# Reading a minibinder's interface with UPF0251 protein ACD_82C00001G0002

The target was UPF0251 protein ACD_82C00001G0002, or possibly one domain of it, and the binder was an 84-residue helical miniprotein.

Target sequence: MVRPIRKRFLRGQPGAYYFKPQGIPLRNLEEVVLEADEFEALRLHDYCNLNQIDASGQMEISQPTFARTLDRAYKKIAKALVDGSAIKISSFDAEL

Starting binder: MSESEINHIMGKVMLKVLLRIVVDPELKKLIEELLEAVDKVKPNSEYSEKIMEIAYKAARGDGNAPEDIREFLRMIAEDADEDQ

In silico complex, binder last:
Amino acid sequence: MVRPIRKRFLRGQPGAYYFKPQGIPLRNLEEVVLEADEFEALRLHDYCNLNQIDASGQMEISQPTFARTLDRAYKKIAKALVDGSAIKISSFDAEL
Amino acid sequence: MSESEINHIMGKVMLKVLLRIVVDPELKKLIEELLEAVDKVKPNSEYSEKIMEIAYKAARGDGNAPEDIREFLRMIAEDADEDQ
């Protein structure tokens, strides 16, 4: 039996998206996991070009919480680039 | 959201993060030029793959990264000229 991690149930996006250096199989790479809220923060701020106030409003969180989420996302991506680690974008789907 | 859009978003974000990591002024200028060029193109899987390869190379100090950026910028500029 899988031990449940108590969390909000997320029904959602199938599959994980992986970004990795070429020439190295995914099974041989360390992974950095970008959570769904971290990816959404990046999308709103860096792709949709919303300032943090407007972007945080769309996510229904405070601007300080948005800023911390965005900072975590940047740090994870920087780590993956420097270390040559894969980046996984994943949603949690726990059908227990 | 399409897979090509996700890849484009991540490519752009990787370049923005790279600007915070890289200290070499010439490499930083090339990355800034690349980021501006990427903002002008539609999502394209070949472009996204190249952007991600460049980002990993540049972040790890690969000496080929500047030339890879120059070649990619030239390719984008040639594509833009044909659209006129």
């Amino acid at each position: 039996m899988v031990r449940p991690i108590r969390k909000r149930f997320l029904r959602g996006q199938p599959g994980a998206y992986y970004f990795k250096p070429q020439g190295i199989p995914l099974r041989n790479l360390e992974e950095v996991v970008l959570e769904a809220d971290e990816f959404e923060a990046l999308r709103l701020h860096d792709y949709c070009n919303l300032n943090q106030i407007d972007a945080s409003g769309q996510m229904e969180i405070s601007q300080p919480t948005f800023a911390r989420t965005l900072d975590r996302a940047y740090k994870k991506i920087a780590k993956a680039l420097v270390d040559g680690s894969a980046i996984k974008i994943s949603s949690f789907d726990a059908e227990l | 959201m399409s897979e090509s859009e996700i890849n484009h978003i991540m490519g752009k974000v990787m370049l923005k993060v790279l600007l915070r990591i890289v200290v070499d002024p010439e490499l930083k200028k090339l990355i800034e030029e690349l980021l501006e060029a990427v903002d002008k193109v539609k999502p394209n899987s070949e472009y996204s793959e190249k952007i991600m390869e460049i980002a990993y190379k540049a972040a790890r100090g690969d000496g080929n990264a500047p030339e890879d950026i120059r070649e990619f910028l030239r390719m984008i500029a040639e594509d833009a000229d044909e659209d006129q």

The target site combined helical residues, including Phe39, Arg43, Asp46, Tyr47 and Leu81, with strand residues such as Tyr17, Phe19 and Ile87 and a loop spanning Lys20 to Gln22. The binder faced it with helices 1 and 3.

All structures and binding effects here, however plausible, were computed and not measured. Each mutant was made from, and compared with, the best design so far, called the baseline.

## 1. Binder positions 17, 52 and 53

For valine 17 to leucine, methionine 52 to isoleucine and glutamate 53 to methionine, the prediction was flat binding. Leu17 kept the target's Tyr74 and Ile77 but lost Ala78. Ile52 still met target Phe19, and Met53 settled against target Gln22. These modest shifts were not carried forward.

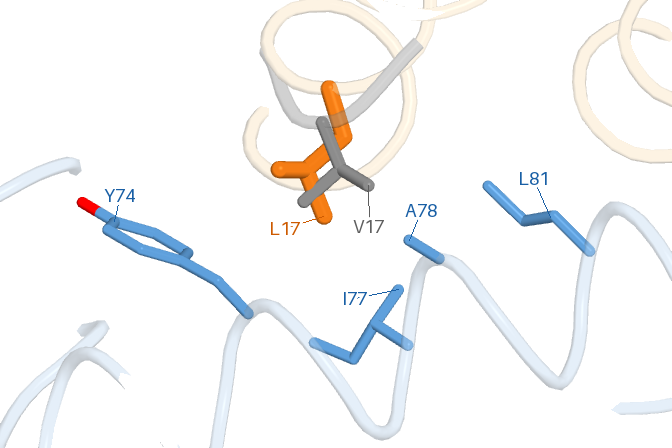
Valine 17 to leucine beside target Tyr74, Ile77, Ala78 and Leu81, with the old side chain gray, the new one orange and target residues blue. Here and below, any dashes link polar atoms that lie close in one sampled model; the text follows the consensus of the predictions, so the two can differ.

## 2. Binder position 3

By the model's reckoning, glutamate 3 to leucine bound about as well as the baseline, which stayed. Both side chains rested against target Tyr17, suggesting that this contact did not depend on charge.

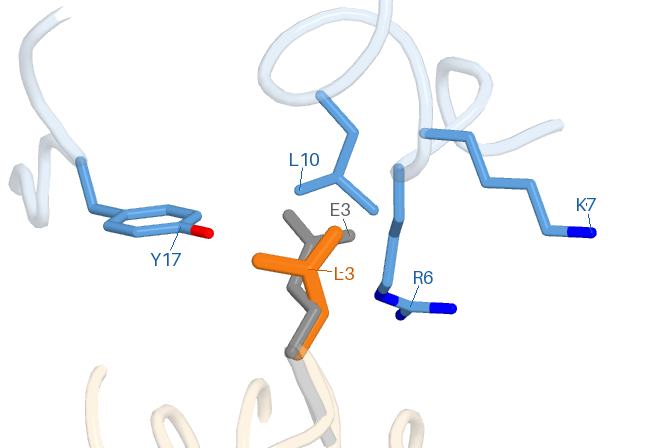
Glutamate 3 to leucine near target Leu10 and Tyr17, with the old binder laid onto the new pose.

## 3. Binder position 56

Carrying tyrosine 56 to tryptophan, the binder was predicted to be stronger. Tyrosine, on helix 3, had lain against target Lys20, Pro21, Leu81 and Gly84, hydrogen bonding to the backbone at Phe19 and Ser85. Tryptophan gave up Gly84, added packing with Phe19 and Ile87, and bonded to the backbone at Ala80 and Ser85.

The larger ring probably filled this hydrophobic patch better while still offering a hydrogen bond donor. Binder Val17 and Ile21 also reached target Leu81, although binder Arg60 lost its hydrogen bonds to the target backbone. This mutant became the baseline.

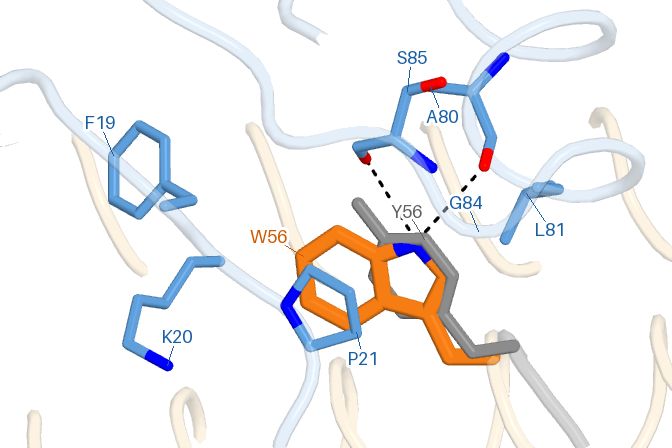
Tyrosine 56 to tryptophan among target Phe19, Lys20, Pro21, Ala80, Leu81 and Ser85.

## 4. Binder positions 3, 5 and 55

With glutamate 3 to aspartate, glutamate 5 to lysine and alanine 55 to methionine, predicted binding fell sharply, and the mutant was dropped. Position 3 moved from target Ala16 to Leu10, Lys5 found no lasting partner, and Met55 only grazed target Leu81. Binder Ile6, Val17 and Ile21 lost hydrophobic contacts, hinting at a poorer fit that could not be traced to one edit.

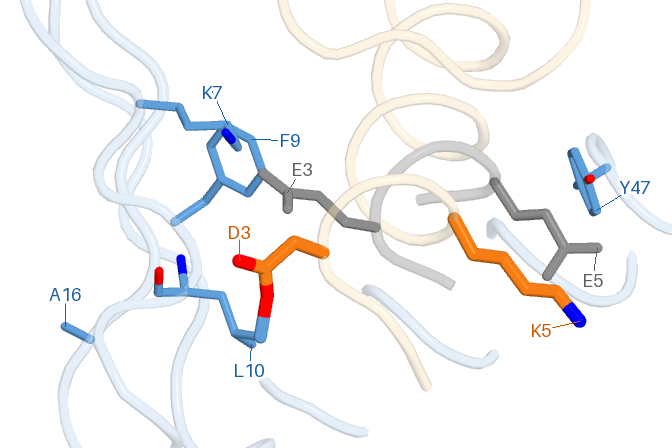
Glutamate 3 to aspartate and glutamate 5 to lysine near target Leu10, Ala16 and Tyr47.

## 5. Binder positions 9, 53 and 56

The model judged the mutant with isoleucine 9 to threonine, glutamate 53 to asparagine and tryptophan 56 to tyrosine a weaker binder. Thr9 kept isoleucine's partners, Asn53 lost the hydrogen bond to target Gln22's backbone, and Tyr56 gave up packing with target Phe19 and Ile87. Given mutant 3, losing tryptophan was a likely contributor. The baseline stood.

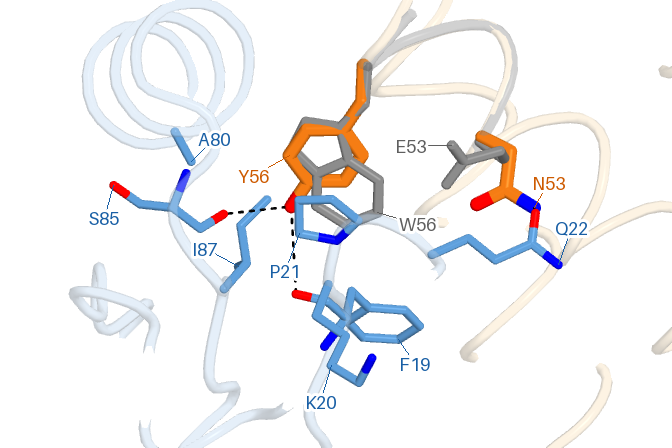
Tryptophan 56 to tyrosine and glutamate 53 to asparagine beside target Phe19, Gln22 and Ile87.

## 6. Binder position 7

With asparagine 7 to tyrosine, the binder was expected to be no different. Asparagine had only brushed the target, whereas the new ring lay against its Tyr17 and Phe19. Binder Glu3 meanwhile left target Ala16. Added aromatic contact brought no clear gain, and the edit was set aside.

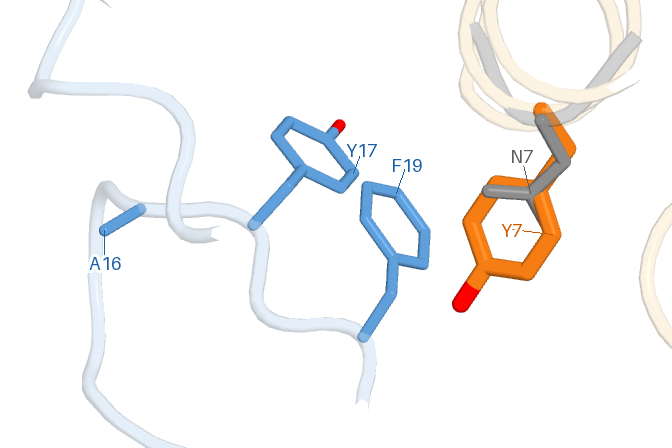
Asparagine 7 to tyrosine beside target Ala16, Tyr17 and Phe19.

## 7. Binder position 6

For isoleucine 6 to valine, computed binding stayed level, so isoleucine remained. Valine is one carbon smaller yet still reached target Tyr17 and Phe39, suggesting that the extra carbon added little.

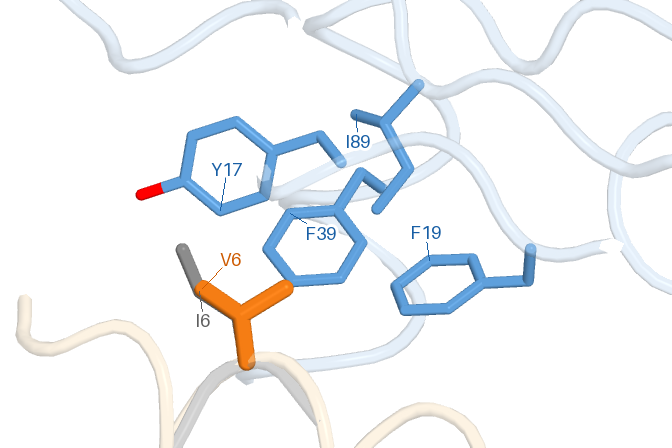
Isoleucine 6 to valine near target Tyr17, Phe19, Phe39 and Ile89.

## 8. Binder position 9

In the model, isoleucine 9 to aspartate bound far more weakly and was discarded. Isoleucine had nestled against target Phe39, Arg43 and Tyr47, while aspartate kept only Tyr47 and formed no salt bridge with Arg43. Partly burying a charge costs favorable interactions with water, which probably explained the drop. Neighboring binder Met10 also lost target Leu34.

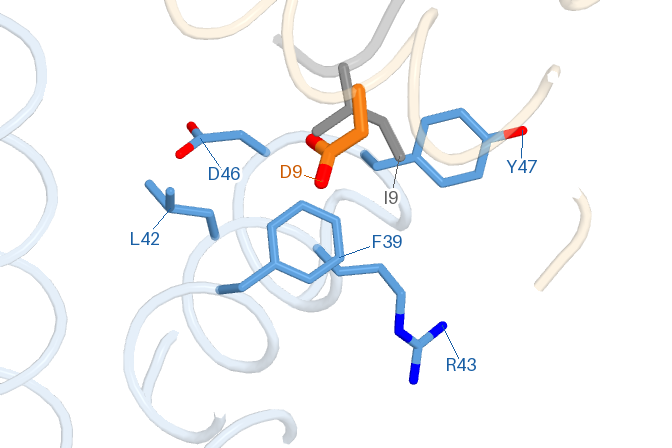
Isoleucine 9 to aspartate among target Phe39, Arg43, Asp46 and Tyr47.

## 9. Binder positions 18, 52 and 53

Carrying leucine 18 to asparagine, methionine 52 to phenylalanine and glutamate 53 to aspartate, the binder was predicted to be weaker. Position 18 stayed at the fringe and Phe52 kept target Phe19, but the shorter Asp53 nearly let go of target Gln22. Binder Trp56 also lost its bond to target Ser85. Either loss could have mattered, and the baseline held.

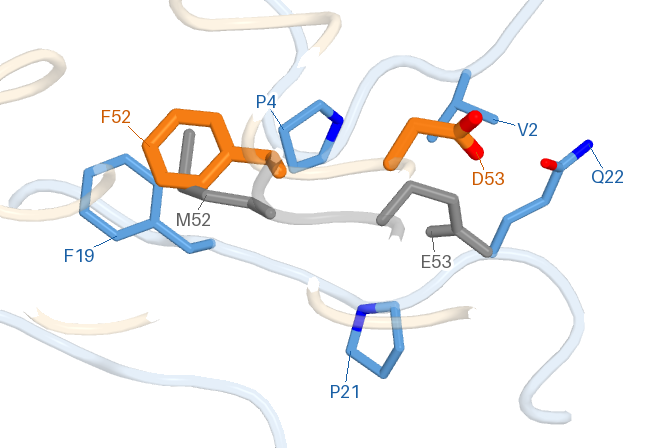
Glutamate 53 to aspartate and methionine 52 to phenylalanine near target Phe19, Pro21 and Gln22.

## 10. Binder position 52

For methionine 52 to phenylalanine alone, the forecast was weaker binding. The ring still met target Phe19, but binder Trp56, one helical turn away, lost target Ile87 and again its bond to Ser85. A rigid ring probably disturbed the tryptophan's seating, which might also explain mutant 9. Methionine stayed.

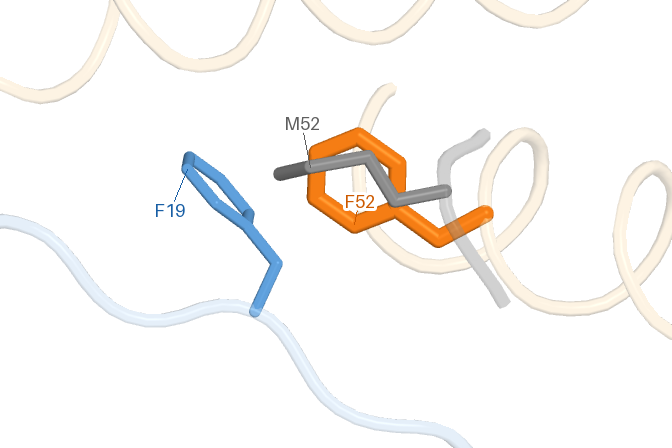
Methionine 52 to phenylalanine beside target Phe19.

## 11. Binder positions 3, 7 and 10

By the model's estimate, glutamate 3 to leucine, asparagine 7 to methionine and methionine 10 to aspartate made a much weaker binder, which was dropped. The complex could not be modelled reliably, leaving the new contacts unknown. Met10 had sat among target Phe19, Leu34, Phe39, Ile87 and Ile89, so a charge in that oily pocket was the leading suspect, though it was not tested alone.

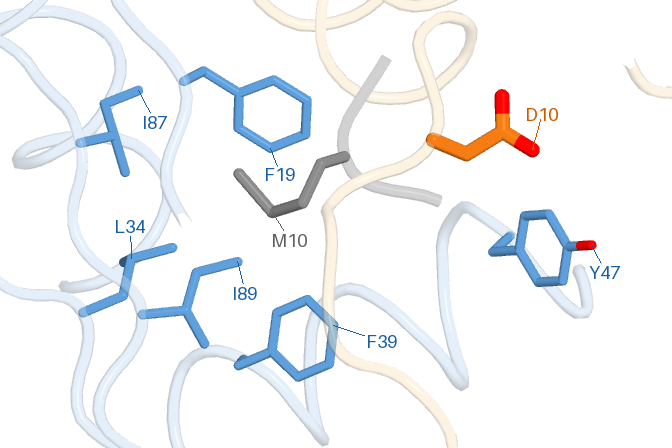
Methionine 10 to aspartate with target Phe19, Leu34, Phe39, Ile87 and Ile89.

## 12. Binder positions 9, 12 and 53

With isoleucine 9 to valine, lysine 12 to arginine and glutamate 53 to tyrosine, the binder was expected to be far weaker. Val9 kept the same partners, and Arg12 still bonded to target Asp46's backbone. Tyr53 touched target Gln22 without the former hydrogen bond. These small changes did not explain so large a fall. The baseline remained.

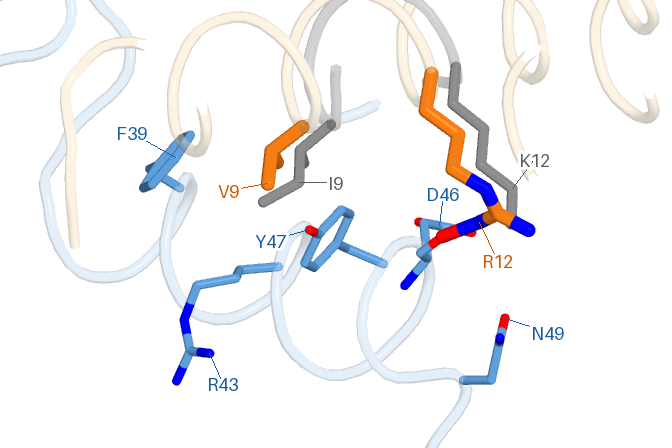
Isoleucine 9 to valine and lysine 12 to arginine near target Phe39, Arg43, Asp46 and Tyr47.

## 13. Binder positions 18, 55 and 60

For leucine 18 to arginine, alanine 55 to serine and arginine 60 to glutamate, predicted binding went steeply down, and none was kept. All three positions had little target contact before or after. However, binder Ile21 lost target Leu81 and Val82, and binder Glu53 lost its bond to target Gln22. Polar groups at 18 and 55 may have unsettled the binder's own helix packing.

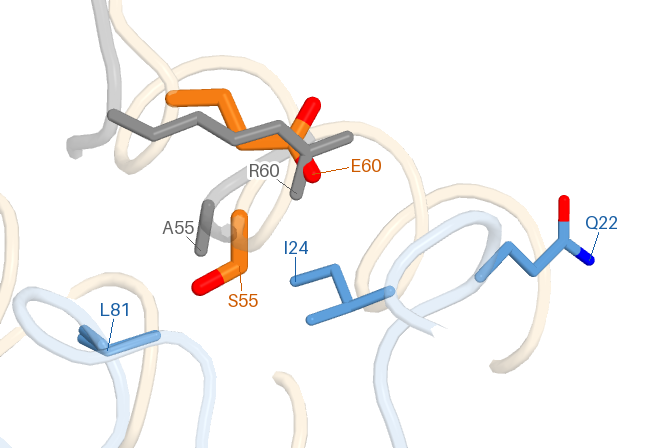
Arginine 60 to glutamate and alanine 55 to serine near target Gln22, Ile24 and Leu81.

## 14. Binder position 55

The model rated alanine 55 to isoleucine about equal to the baseline, so alanine stayed. Despite its bulk, isoleucine still only skimmed target Leu81. Nearby gains and losses may have cancelled: binder Leu18 reached Leu81 and Trp56 bonded to target Lys20's backbone, while Trp56 lost target Phe19 and Glu53 lost its bond to target Gln22.

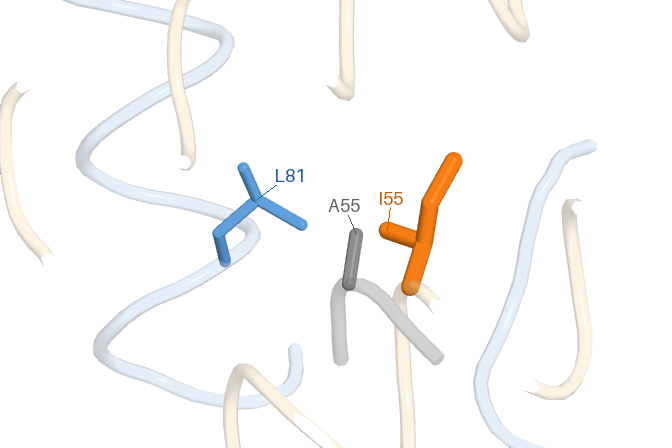
Alanine 55 to isoleucine beside target Leu81.

## 15. Binder position 20

Carrying arginine 20 to asparagine, the binder was predicted to be much the same. Arginine had leaned on target Tyr74, whereas asparagine made no persistent contact. That interaction seemed dispensable, but the baseline was retained.

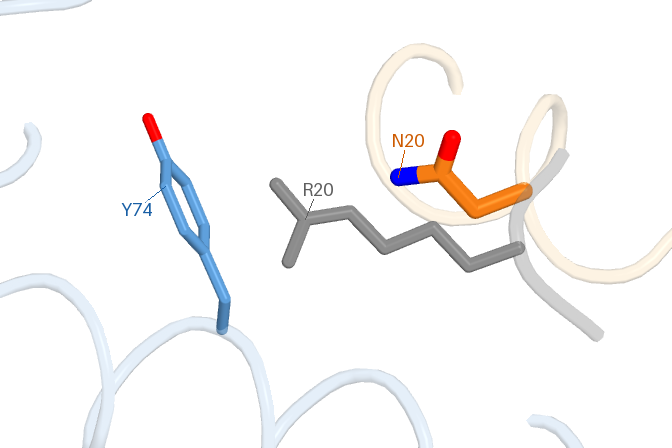
Arginine 20 to asparagine near target Tyr74.

## 16. Binder positions 5, 9 and 52

With glutamate 5 to lysine, isoleucine 9 to valine and methionine 52 to glutamine, computed binding went down. Lys5 stayed clear of the target, and Val9 and Gln52 kept the old partners. Binder Met10 lost target Leu34, and Trp56 lost its bond to target Ala80. Both anchors may have loosened, though no single edit could be blamed. The mutant was dropped.

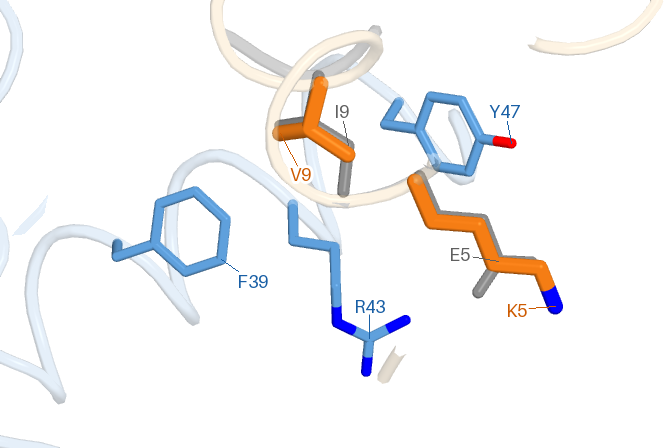
Isoleucine 9 to valine and glutamate 5 to lysine near target Phe39, Arg43 and Tyr47.

## 17. Binder positions 6, 16 and 43

By the model's reckoning, isoleucine 6 to phenylalanine, lysine 16 to histidine and proline 43 to leucine weakened binding greatly. Phe6 added target Phe19 and Ile89, possibly crowding binder Met10, which lost target Leu34. Histidine, shorter than lysine and usually uncharged, lost the salt bridge to target Asp46. Leu43, in a binder loop, lost proline's faint touch with target Tyr47. These effects could not be separated, and the baseline stood.

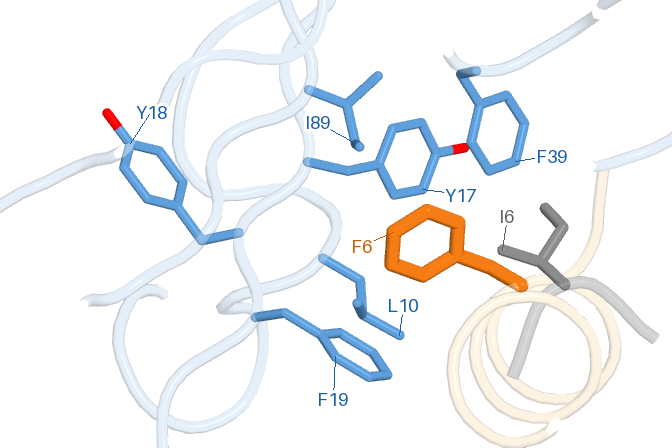
Isoleucine 6 to phenylalanine among target Tyr17, Phe19, Phe39 and Ile89.

## 18. Binder position 53

With glutamate 53 to asparagine alone, the binder was expected to be no different, and the edit was not kept. Asparagine preserved both the packing and the backbone hydrogen bond with target Gln22. Negative charge therefore seemed unnecessary here, and mutant 5's decline more likely involved its other edits.

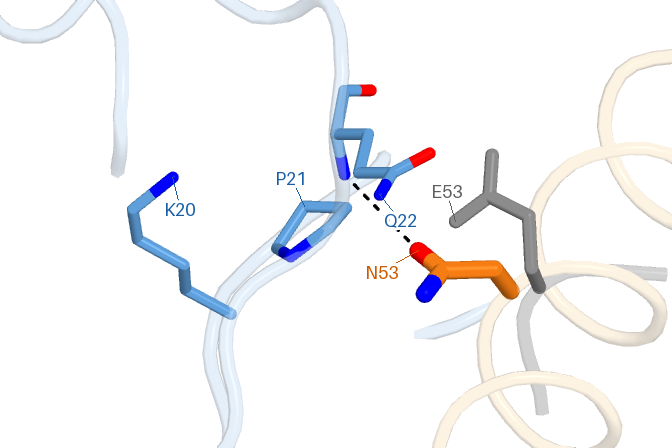
Glutamate 53 to asparagine beside target Lys20, Pro21 and Gln22.

## 19. Binder positions 7, 9 and 53

For asparagine 7 to tyrosine, isoleucine 9 to threonine and glutamate 53 to glutamine, predicted binding went up. Tyr7 settled against target Phe19. Thr9, branched and uncharged like isoleucine, kept target Phe39, Arg43 and Tyr47 and added Leu42. Gln53 kept its bond to target Gln22, added one to Lys20's backbone and lay against Pro21.

Glutamine's amide can donate hydrogen bonds as well as accept them, which plausibly suited this loop. Still, Tyr7 alone had been neutral and the other edits were never isolated, so the credit belonged to the combination. It became the baseline.

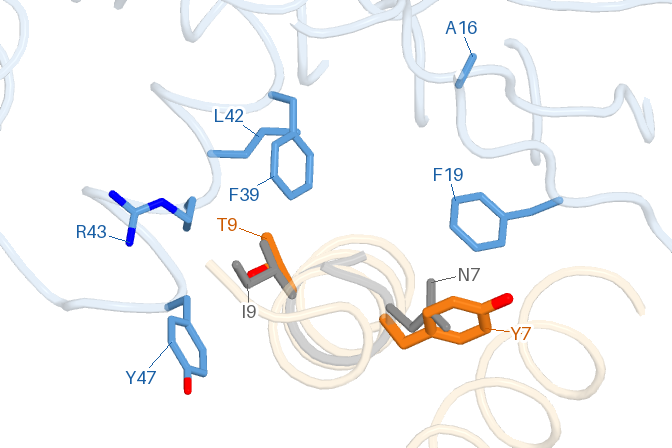
Isoleucine 9 to threonine and asparagine 7 to tyrosine near target Phe19, Phe39, Leu42, Arg43 and Tyr47.

## What this target wants from a binder

Mutant 19 was the best design overall, with a confidently modelled interface and stronger predicted binding than the start. It carried Trp56 from mutant 3, plus Tyr7, Thr9 and Gln53.

Final binder: MSESEIYHTMGKVMLKVLLRIVVDPELKKLIEELLEAVDKVKPNSEYSEKIMQIAWKAARGDGNAPEDIREFLRMIAEDADEDQ

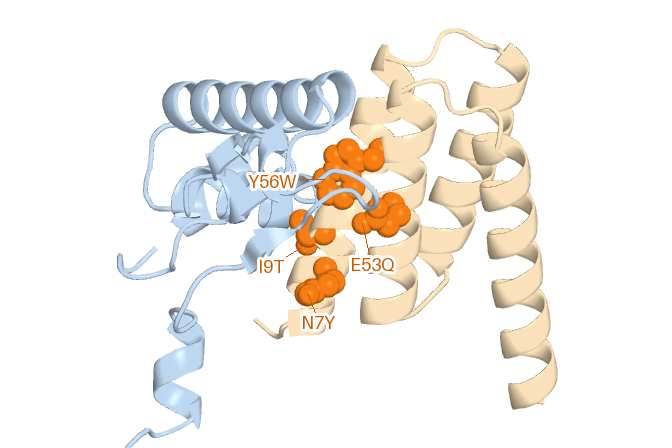
The final complex, with the target pale blue, the binder pale orange and side chains that differ from the start as orange spheres.

The predictions favored a hydrophobic face on helix 1, with binder Met10 in the pocket around target Phe19, Phe39 and Ile87, and Val13, Met14, Val17 and Ile21 along the target's helical surface. They favored uncharged isoleucine or threonine at binder position 9 and accepted isoleucine or valine at 6. Binder Lys12 and Lys16 engaged target Asp46, although their individual worth was untested.

On helix 3, the clearest predicted preference was tryptophan at 56, combining broad packing with bonds to the target backbone. Methionine suited 52, and the best design used glutamine at 53 to reach the target's Lys20 to Gln22 loop.

The predictions argued against aspartate at binder position 9 and phenylalanine at 52. Less certainly, because these came with other edits, they disfavored charge at 10, valine at 9, a large ring at 6, loss of the Lys16 salt bridge, and polar residues at 18 and 55.